# Side-chain replacements in a minibinder against a Thermoplasmata oxidase family protein

The surface covered by the binder combined two helical stretches, parts of nearby strands and several loops, with nonpolar side chains lying among charged ones. It belonged to a pyridoxamine 5'-phosphate oxidase family protein from Thermoplasmata.

Target sequence: MATIPANVIEKLNAPGTVKVLATADKAGQPHAIVCGSIISPSPDKMVVGEVLMHKSAANMAENPKATFMIAAGMEAYEIDVKNPVRVTEGPMLDAMNKEMEAIHLHANALWVFDVDAVYDQGANPKAGTKIA

The binder, a helical protein of 80 residues, began with this sequence: MSEEEYKKFYEKLRKKAVKFLRKTLKKYGVKDIDKELKKILKKMSSKENEEFLRTQLKVYKKTGKISRLGFHVFLAYLME

Modelled complex:
């Protein structure tokens, strides 16, 4: 089990950071979306809301591996995750939807992941280095 | 001084957390809200979450903002 380093959590939480979820079907066809509902509630977990999400949700139901990419300026981090669990009710989903109502969006579910690995992928000589 | 800043920030978050958690626990029909609230606040103040909250302070100092989505989902996560 891996945990996300503090400097990566700081970037994840910063306004303006672009957040991408990458998934794949069983055949390996990748699919990537930009999603503002990507959060980390603890250093060993990632959560994303299922908002206008069809192909990504289908992929996560059949492929236990996914990746989050976060990027701001010259910094970028790859957060590899595993074992997505779809949560269709409860306080986390309610909290997400309370905030989403203000922008006329609705999450049908949350997907909760274990963090597997973290890589530096920024525009620097150390790009590709595993940092957790 | 840095510790004083964190303590002030934490107390601000704690007040927001109490308000959110009481409402949420009531919605879910929790019998002893005060007992559950104490349990959750103990988790929030734990060493494992302190580092996480300190990263929130770093972002707040730069931007004047914290993510309401992130914070409320974090609190809900602590309920379990």
């Amino acid at each position: 089990m891996a945990t996300i380093p503090a400097n990566v959590i700081e970037k994840l939480n910063a306004p303006g950071t672009v957040k991408v979820l990458a998934t794949a079907d069983k055949a390996g066809q990748p699919h990537a979306i930009v999603c503002g509902s990507i959060i980390s509630p603890s250093p060993d977990k990632m959560v994303v809301g299922e908002v206008l999400m069809h192909k990504s949700a289908a992929n996560m139901a059949e492929n236990p591996k996914a990746t989050f990419m976060i990027a701001a300026g010259m910094e970028a981090y790859e957060i590899d995750v595993k074992n997505p669990v779809r949560v269709t009710e409860g306080p986390m989903l309610d909290a997400m939807n309370k905030e989403m109502e203000a922008i006329h969006l609705h999450a049908n579910a949350l997907w909760v992941f274990d963090v597997d690995a973290v890589y530096d992928q920024g525009a620097n000589p150390k790009a590709g280095t595993k940092i957790a | 001084m840095s510790e004083e800043e964190y303590k002030k920030f934490y107390e601000k978050l704690r007040k927001k957390a109490v308000k959110f958690l009481r409402k949420t626990l009531k919605k879910y029909g929790v019998k002893d809200i005060d007992k559950e609230l104490k349990k959750i606040l103990k988790k929030m103040s734990s060493k494992e979450n302190e580092e996480f909250l300190r990263t929130q302070l770093k972002v707040y100092k730069k931007t004047g903002k914290i993510s309401r989505l992130g914070f409320h989902v974090f609190l809900a996560y602590l309920m379990e």

The binder's fourth helix lay against the target's Ile39, Pro41 and the helix containing Pro91 through Glu99. Its third helix covered target residues from Ala6 to Pro15, and its first reached the region around target Asp94.

All structures and binding outcomes described here were computed, and remain estimates until tested by experiment. Each variant was made from, and compared with, the best design so far, called the reference.

## 1. F74W/A76K

In the binder's fourth helix, Phe74 grazed target Pro41, while Ala76 rested against target Pro91 and Met92. Judged against the reference, F74W/A76K conferred greatly diminished predicted binding. No reliable bound arrangement emerged. Lysine may have been too long and polar for that nonpolar contact, although its effect could not be separated from the tryptophan's.

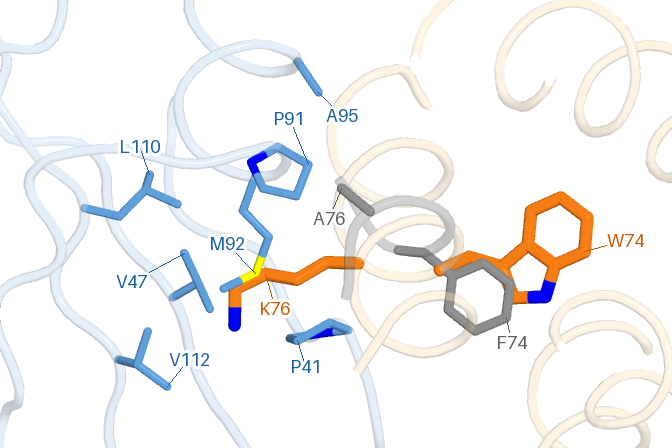
F74W/A76K is overlaid on the reference pose near target Pro41, Pro91 and Met92, with old side chains gray, new ones orange and target residues blue. In every panel, a dashed line is a polar contact in that particular model; the text follows the consensus of the predictions, so the two can differ.

## 2. T55Y

Thr55, in the binder's third helix, touched target Ala6 and Ile9. The T55Y variant was predicted to engage the target less strongly than the reference did. Its placement was uncertain, but an aromatic ring plausibly needed more room than the facing helices allowed.

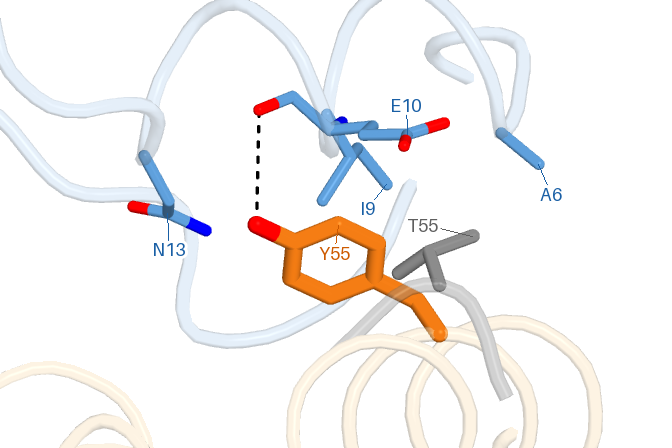
T55Y is shown beside target Ala6, Ile9, Glu10 and Asn13.

## 3. T55R/V73Y

This variant replaced binder Thr55, beside target Ala6 and Ile9, and Val73, which reached from the fourth helix to target Ile39, Met92, Ala95 and Met96. Swapped into the reference, T55R/V73Y severely impaired modelled binding. The complex could not be confidently placed. Both replacements brought bulk and polar groups to nonpolar contacts, so either could have been responsible.

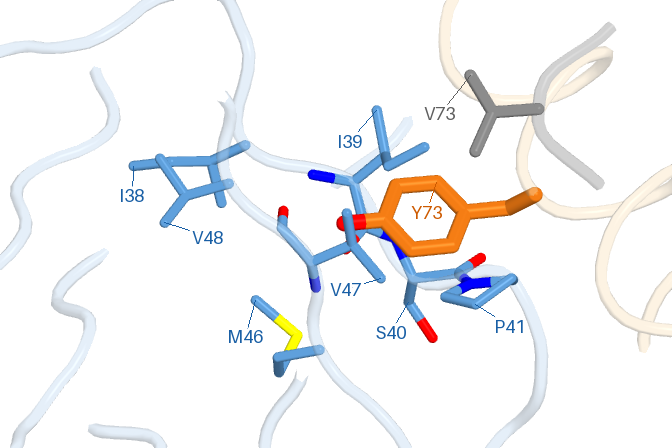
V73Y is superimposed on the reference pose near target Ile39, Pro41 and Val47.

## 4. V73F

Binder Val73 alone became phenylalanine, facing the hydrophobic patch of target Ile39, Met92, Ala95 and Met96. The V73F form was expected to grip the target far less tightly. It yielded no dependable pose. Because phenylalanine is also nonpolar, the size and rigidity of its ring were the likelier difficulty.

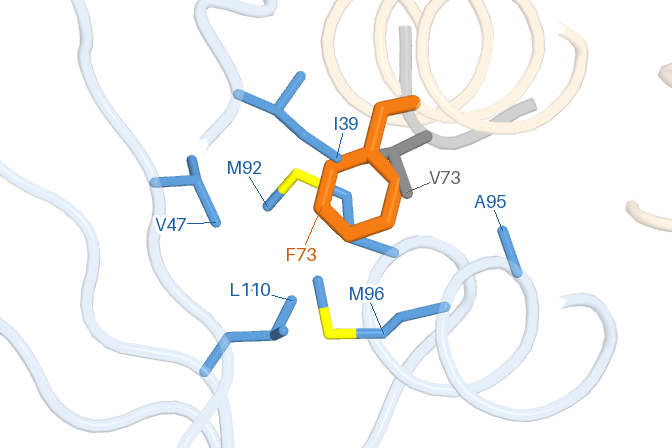
V73F is shown among target Ile39, Val47, Met92, Ala95, Met96 and Leu110.

## 5. K58V

Lys58, in the binder's third helix, lay against target Glu10. The K58V variant's predicted engagement with the target remained about steady. Valine kept the contact, suggesting that a positive charge was dispensable here. The replacement was not carried forward.

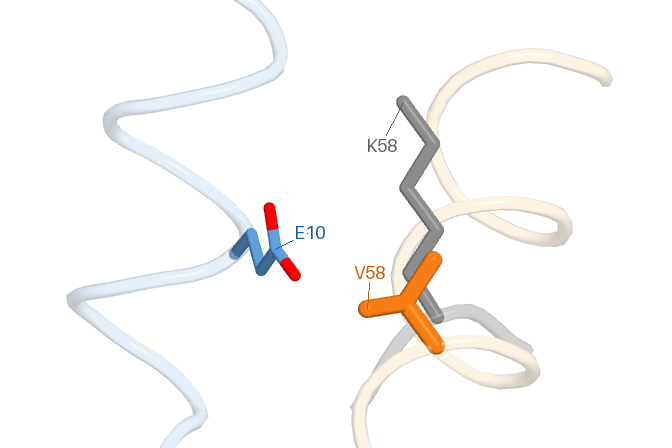
K58V is shown next to target Glu10.

## 6. K27R

Lys27, in the binder's first helix, formed a salt bridge with target Asp94. The computed effect of K27R on affinity was strongly detrimental. There was no trustworthy structure to explain why. Arginine preserves the charge, so its longer reach and broad guanidinium group may have fitted poorly at Asp94, which also accepted a hydrogen bond from binder Tyr28.

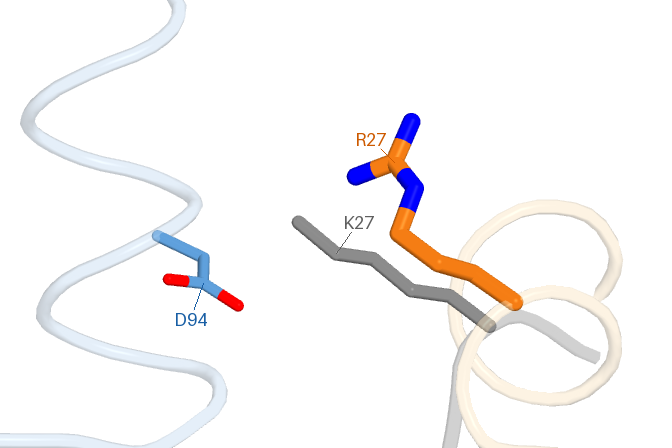
K27R is overlaid on the reference pose beside target Asp94.

## 7. T55A/V73M

Binder Thr55, against target Ala6 and Ile9, became alanine, while binder Val73, against target Ile39, Met92, Ala95 and Met96, became methionine. Relative to the reference, T55A/V73M conferred improved predicted binding, and both replacements were carried forward.

Ala55 still touched target Ile9, and Met73 met target Ile39, Met92 and, newly, Val47 on a strand. The salt bridge to target Glu10 passed from binder Lys62 to Lys58. Binder Phe20 lost its contact with target Ala95, and binder His72 its hydrogen bond to target Glu99. Flexible, unbranched methionine may have reached into the patch as a rigid ring could not, though this variant isolated neither replacement.

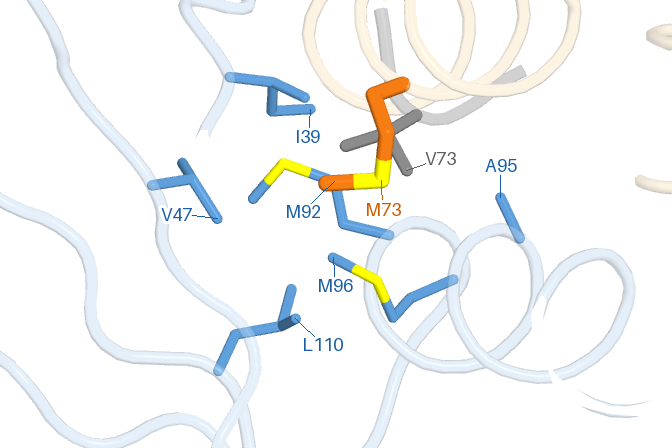
V73M is shown among target Ile39, Val47, Met92, Ala95, Met96 and Leu110.

## 8. K58Y/E80D

Binder Lys58 now formed a salt bridge with target Glu10, and the binder's terminal Glu80 only brushed target Met92. The K58Y/E80D variant was computed to engage the target less strongly than the reference did.

Tyr58 leaned on Glu10 without pairing charges, Asp80 made no lasting contact, and binder Phe74 settled against target Pro41. The missing salt bridge may have mattered, but valine had earlier been tolerated at position 58, so the cause remained open.

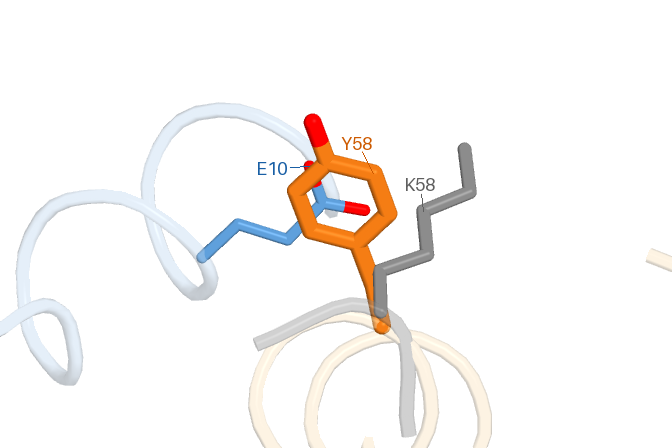
K58Y is shown next to target Glu10.

## 9. G70Q

Gly70, in the binder's fourth helix, had no persistent contact with the target. Introduced into the reference, G70Q boosted predicted binding and was retained.

Glutamine lay against target Asn13 and hydrogen-bonded to the backbone of target Ser40, while the salt bridge from binder Lys58 to target Glu10 disappeared. The gain probably came from filling unused space with an amide able to pair with the loop backbone. Replacing glycine may also have steadied the helix.

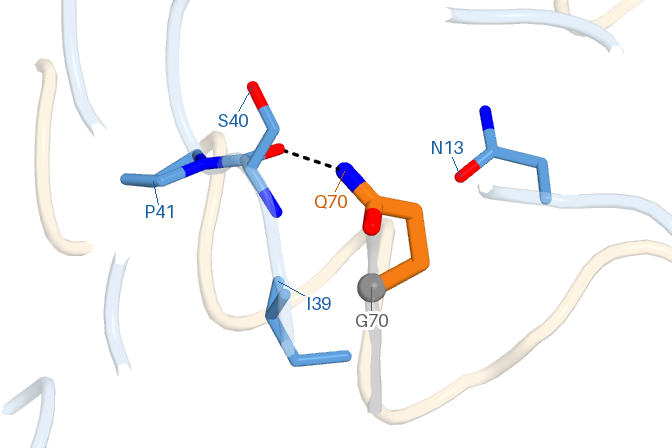
G70Q is shown with target Asn13, Ile39, Ser40 and Pro41.

## 10. F74L

Binder Phe74 made only glancing contact with target Pro41. The F74L form was predicted to hold the target far less tightly. Yet Leu74 and binder Met73 both rested against Pro41, and binder Gln70 gained contact with target Ile39. These contacts did not explain the loss; perhaps the phenyl ring had supported the binder's own fold.

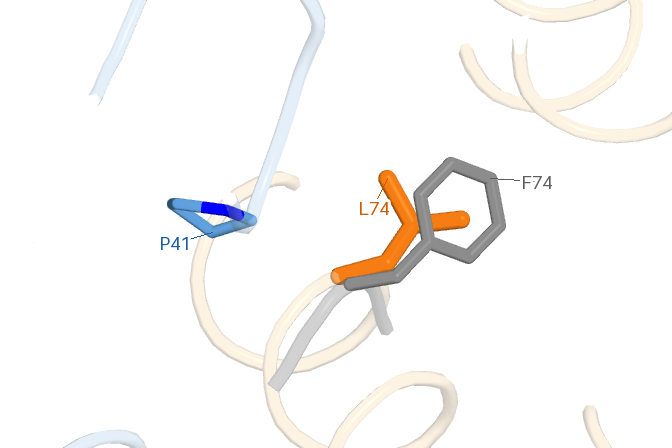
F74L is shown beside target Pro41.

## 11. M73A

In the reference, binder Met73 touched target Ile39, Val47, Met92 and Met96. The M73A variant's modelled engagement with the target faded. Alanine kept only Met92, although binder Phe20 regained target Ala95. The result suggested that methionine's reach across the hydrophobic patch contributed in its own right.

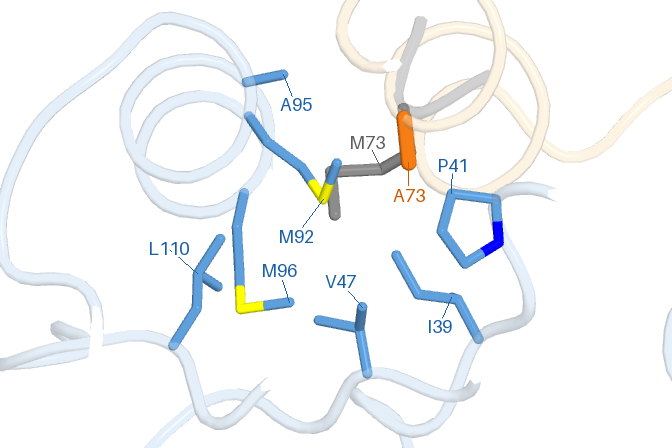
M73A is shown with target residues including Ile39, Val47, Met92 and Met96.

## 12. M73V/A76V

Valine replaced both binder Met73, against target Ile39, Val47, Met92 and Met96, and binder Ala76, against target Pro91 and Met92. The expected effect of M73V/A76V on affinity was highly detrimental. No convincing complex was obtained. Shortening residue 73 may have sacrificed reach, and branching at 76 may have crowded the target helix, but their shares were unresolved.

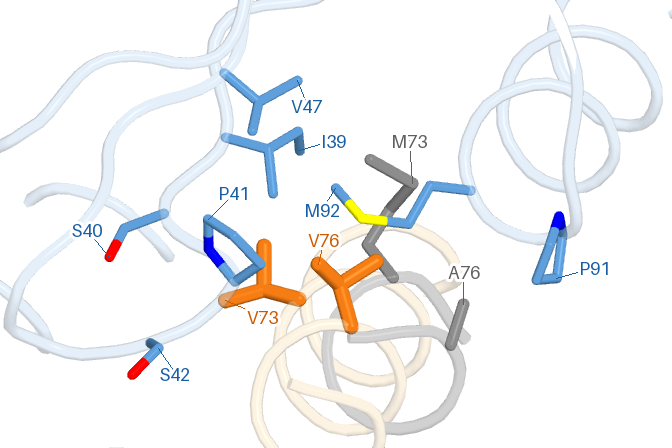
M73V/A76V is laid over the reference pose near target Ile39, Val47, Pro91 and Met92.

## 13. A55E

Binder Ala55 sat against target Ile9 and Glu10. Compared with the reference, A55E conferred sharply diminished predicted binding. The bound position was left undefined. Glutamate would have placed a negative charge near Glu10 and, like tyrosine earlier, added bulk where space seemed limited.

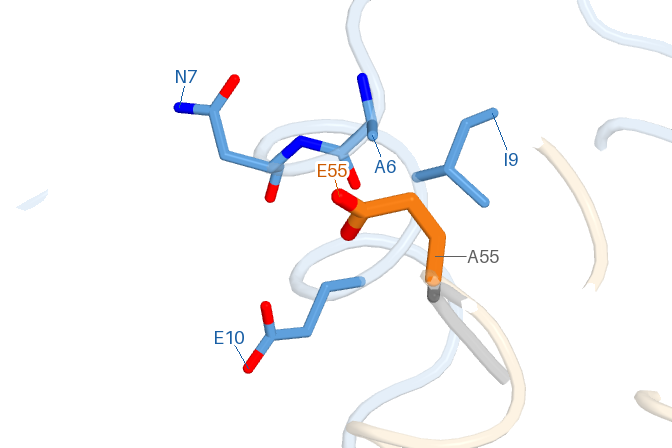
A55E is superimposed on the reference pose beside target Ala6, Asn7, Ile9 and Glu10.

## 14. Y77L

Tyr77, in the binder's fourth helix, spanned target Pro41, Ser42, Lys45 and Met92. The Y77L variant was predicted to engage the target much less strongly than the reference did. Its contacts could not be reliably assigned. Leucine presumably lacked the length and flat face needed to cover loop, strand and helix together.

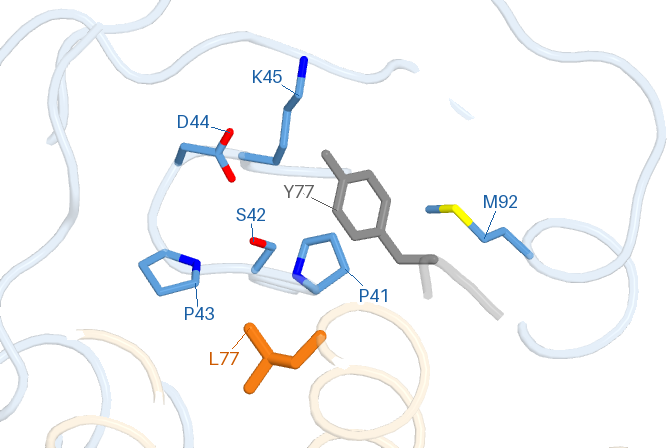
Y77L is overlaid on the reference pose near target Pro41, Ser42, Lys45 and Met92.

## 15. L69T

Leu69, also in the binder's fourth helix, contacted target Ile39, Met96 and Glu99. Placed in the reference, L69T greatly impaired computed binding. The modelling gave no secure placement. Threonine is shorter, more polar and less suited to helices, and any of these differences could have weakened this largely hydrophobic contact.

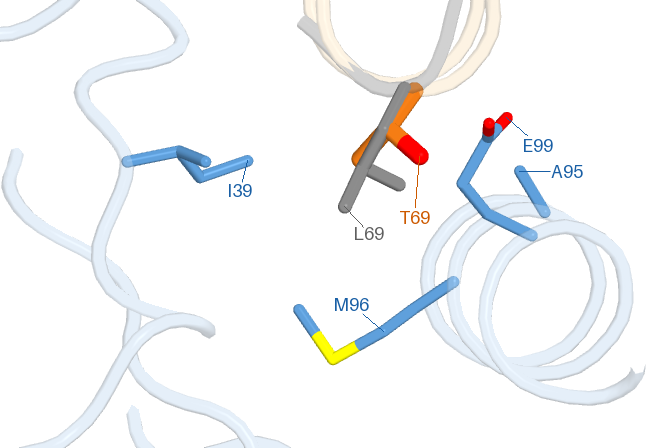
L69T is shown with target Ile39, Ala95, Met96 and Glu99.

## 16. A76M

Binder Ala76, whose methyl group met target Pro91 and Met92, was here replaced alone. The A76M form was expected to grip the target much less tightly.

Methionine kept both contacts, but binder Tyr28 lost its packing and backbone hydrogen bond with target Gly90. Binder Leu69 and Met73 gained target Ala95 and Leu110, respectively, and binder Lys23 no longer lay near the like charge of target Lys98. The larger side chain probably shifted the binder, at a cost these gains did not repay. A need for a small residue here also fitted the paired variants containing lysine or valine.

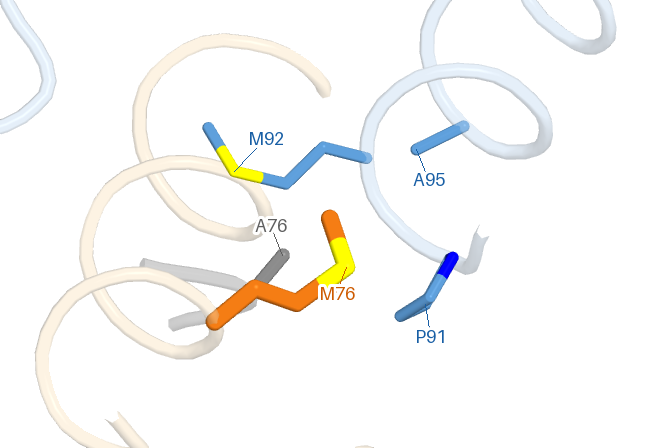
A76M is shown against target Pro91, Met92 and Ala95.

## 17. F52L

Phe52, in the binder's third helix, covered target Ile9, Pro41, Ser42 and Pro43. The F52L variant's computed engagement stayed roughly level, and the reference was kept.

Leucine retained only Ser42 and Pro43. Binder Gln70 lost its hydrogen bond to target Ser40, and binder Arg68 approached the similarly charged target Lys98. The contacts did not explain this tolerance, which cautioned against attributing glutamine's benefit solely to its hydrogen bond.

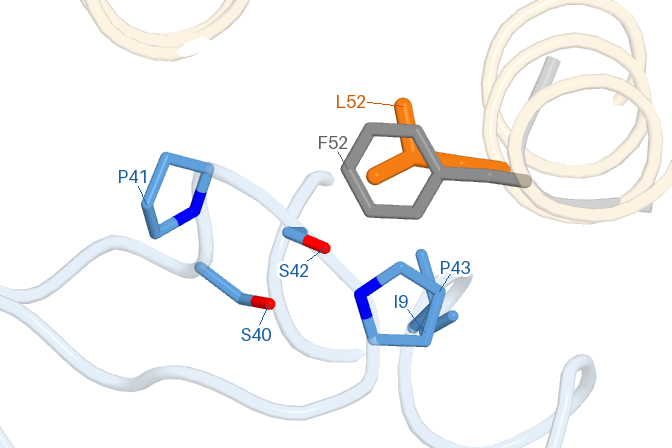
F52L is shown with target Ile9 and the loop from Ser40 to Pro43.

## 18. R14E

Arg14, in the binder's first helix, made no sustained contact with the target. The predicted effect of R14E on affinity was beneficial, and the variant became the reference. Glu14 made no such contact either, so the interface offered no direct explanation. Reversing the charge may have eased repulsion within a helix rich in lysine and arginine.

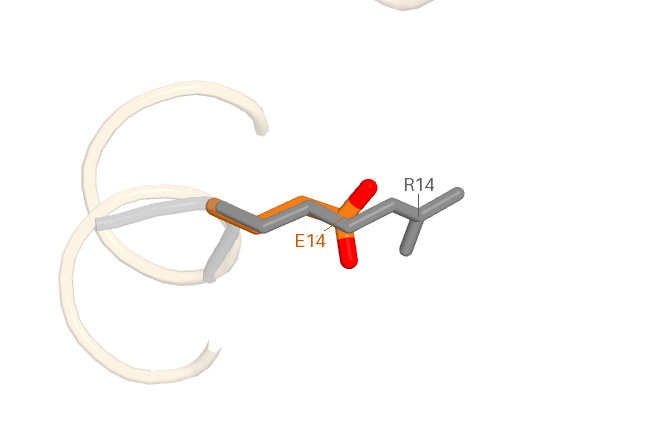
R14E is shown with no target residue near enough to be drawn.

## The resulting design and the target's preferences

The best design carried R14E/T55A/G70Q/V73M and was predicted to bind far better than the starting design.

Final sequence: MSEEEYKKFYEKLEKKAVKFLRKTLKKYGVKDIDKELKKILKKMSSKENEEFLRAQLKVYKKTGKISRLQFHMFLAYLME

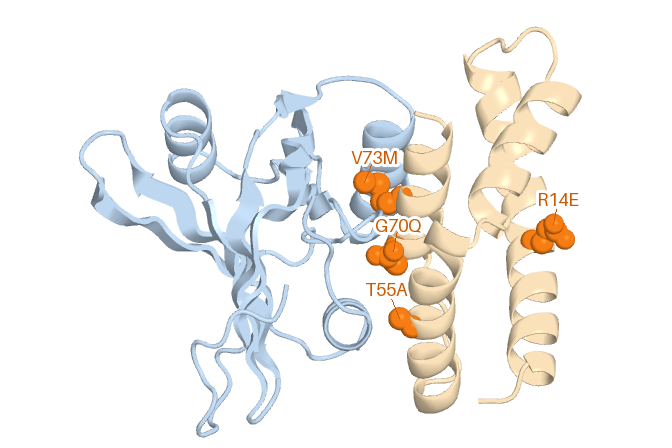
The final complex is shown with the target pale blue, the binder pale orange and the side chains that differ from the start as orange spheres.

The predictions favored an interface carried by the binder's fourth helix. Leucine at 69 and a long, flexible methionine at 73 covered the hydrophobic patch around target Ile39, while tyrosine at 77 stretched from target Pro41 to Met92. Glutamine at 70 reached target Asn13 and the Ser40 backbone. Small side chains suited binder positions 55 and 76, each facing a target helix. On the first helix, lysine was preferred to arginine at 27, where it shared target Asp94 with binder Tyr28.

The predictions also favored binder Phe74 and Glu14 despite their slight or absent contact, and tolerated leucine at 52 and valine at 58. They argued against bulk or negative charge at 55, enlargement at 76, an aromatic ring or a very short side chain at 73, and the smaller replacements tried at 69, 74 and 77.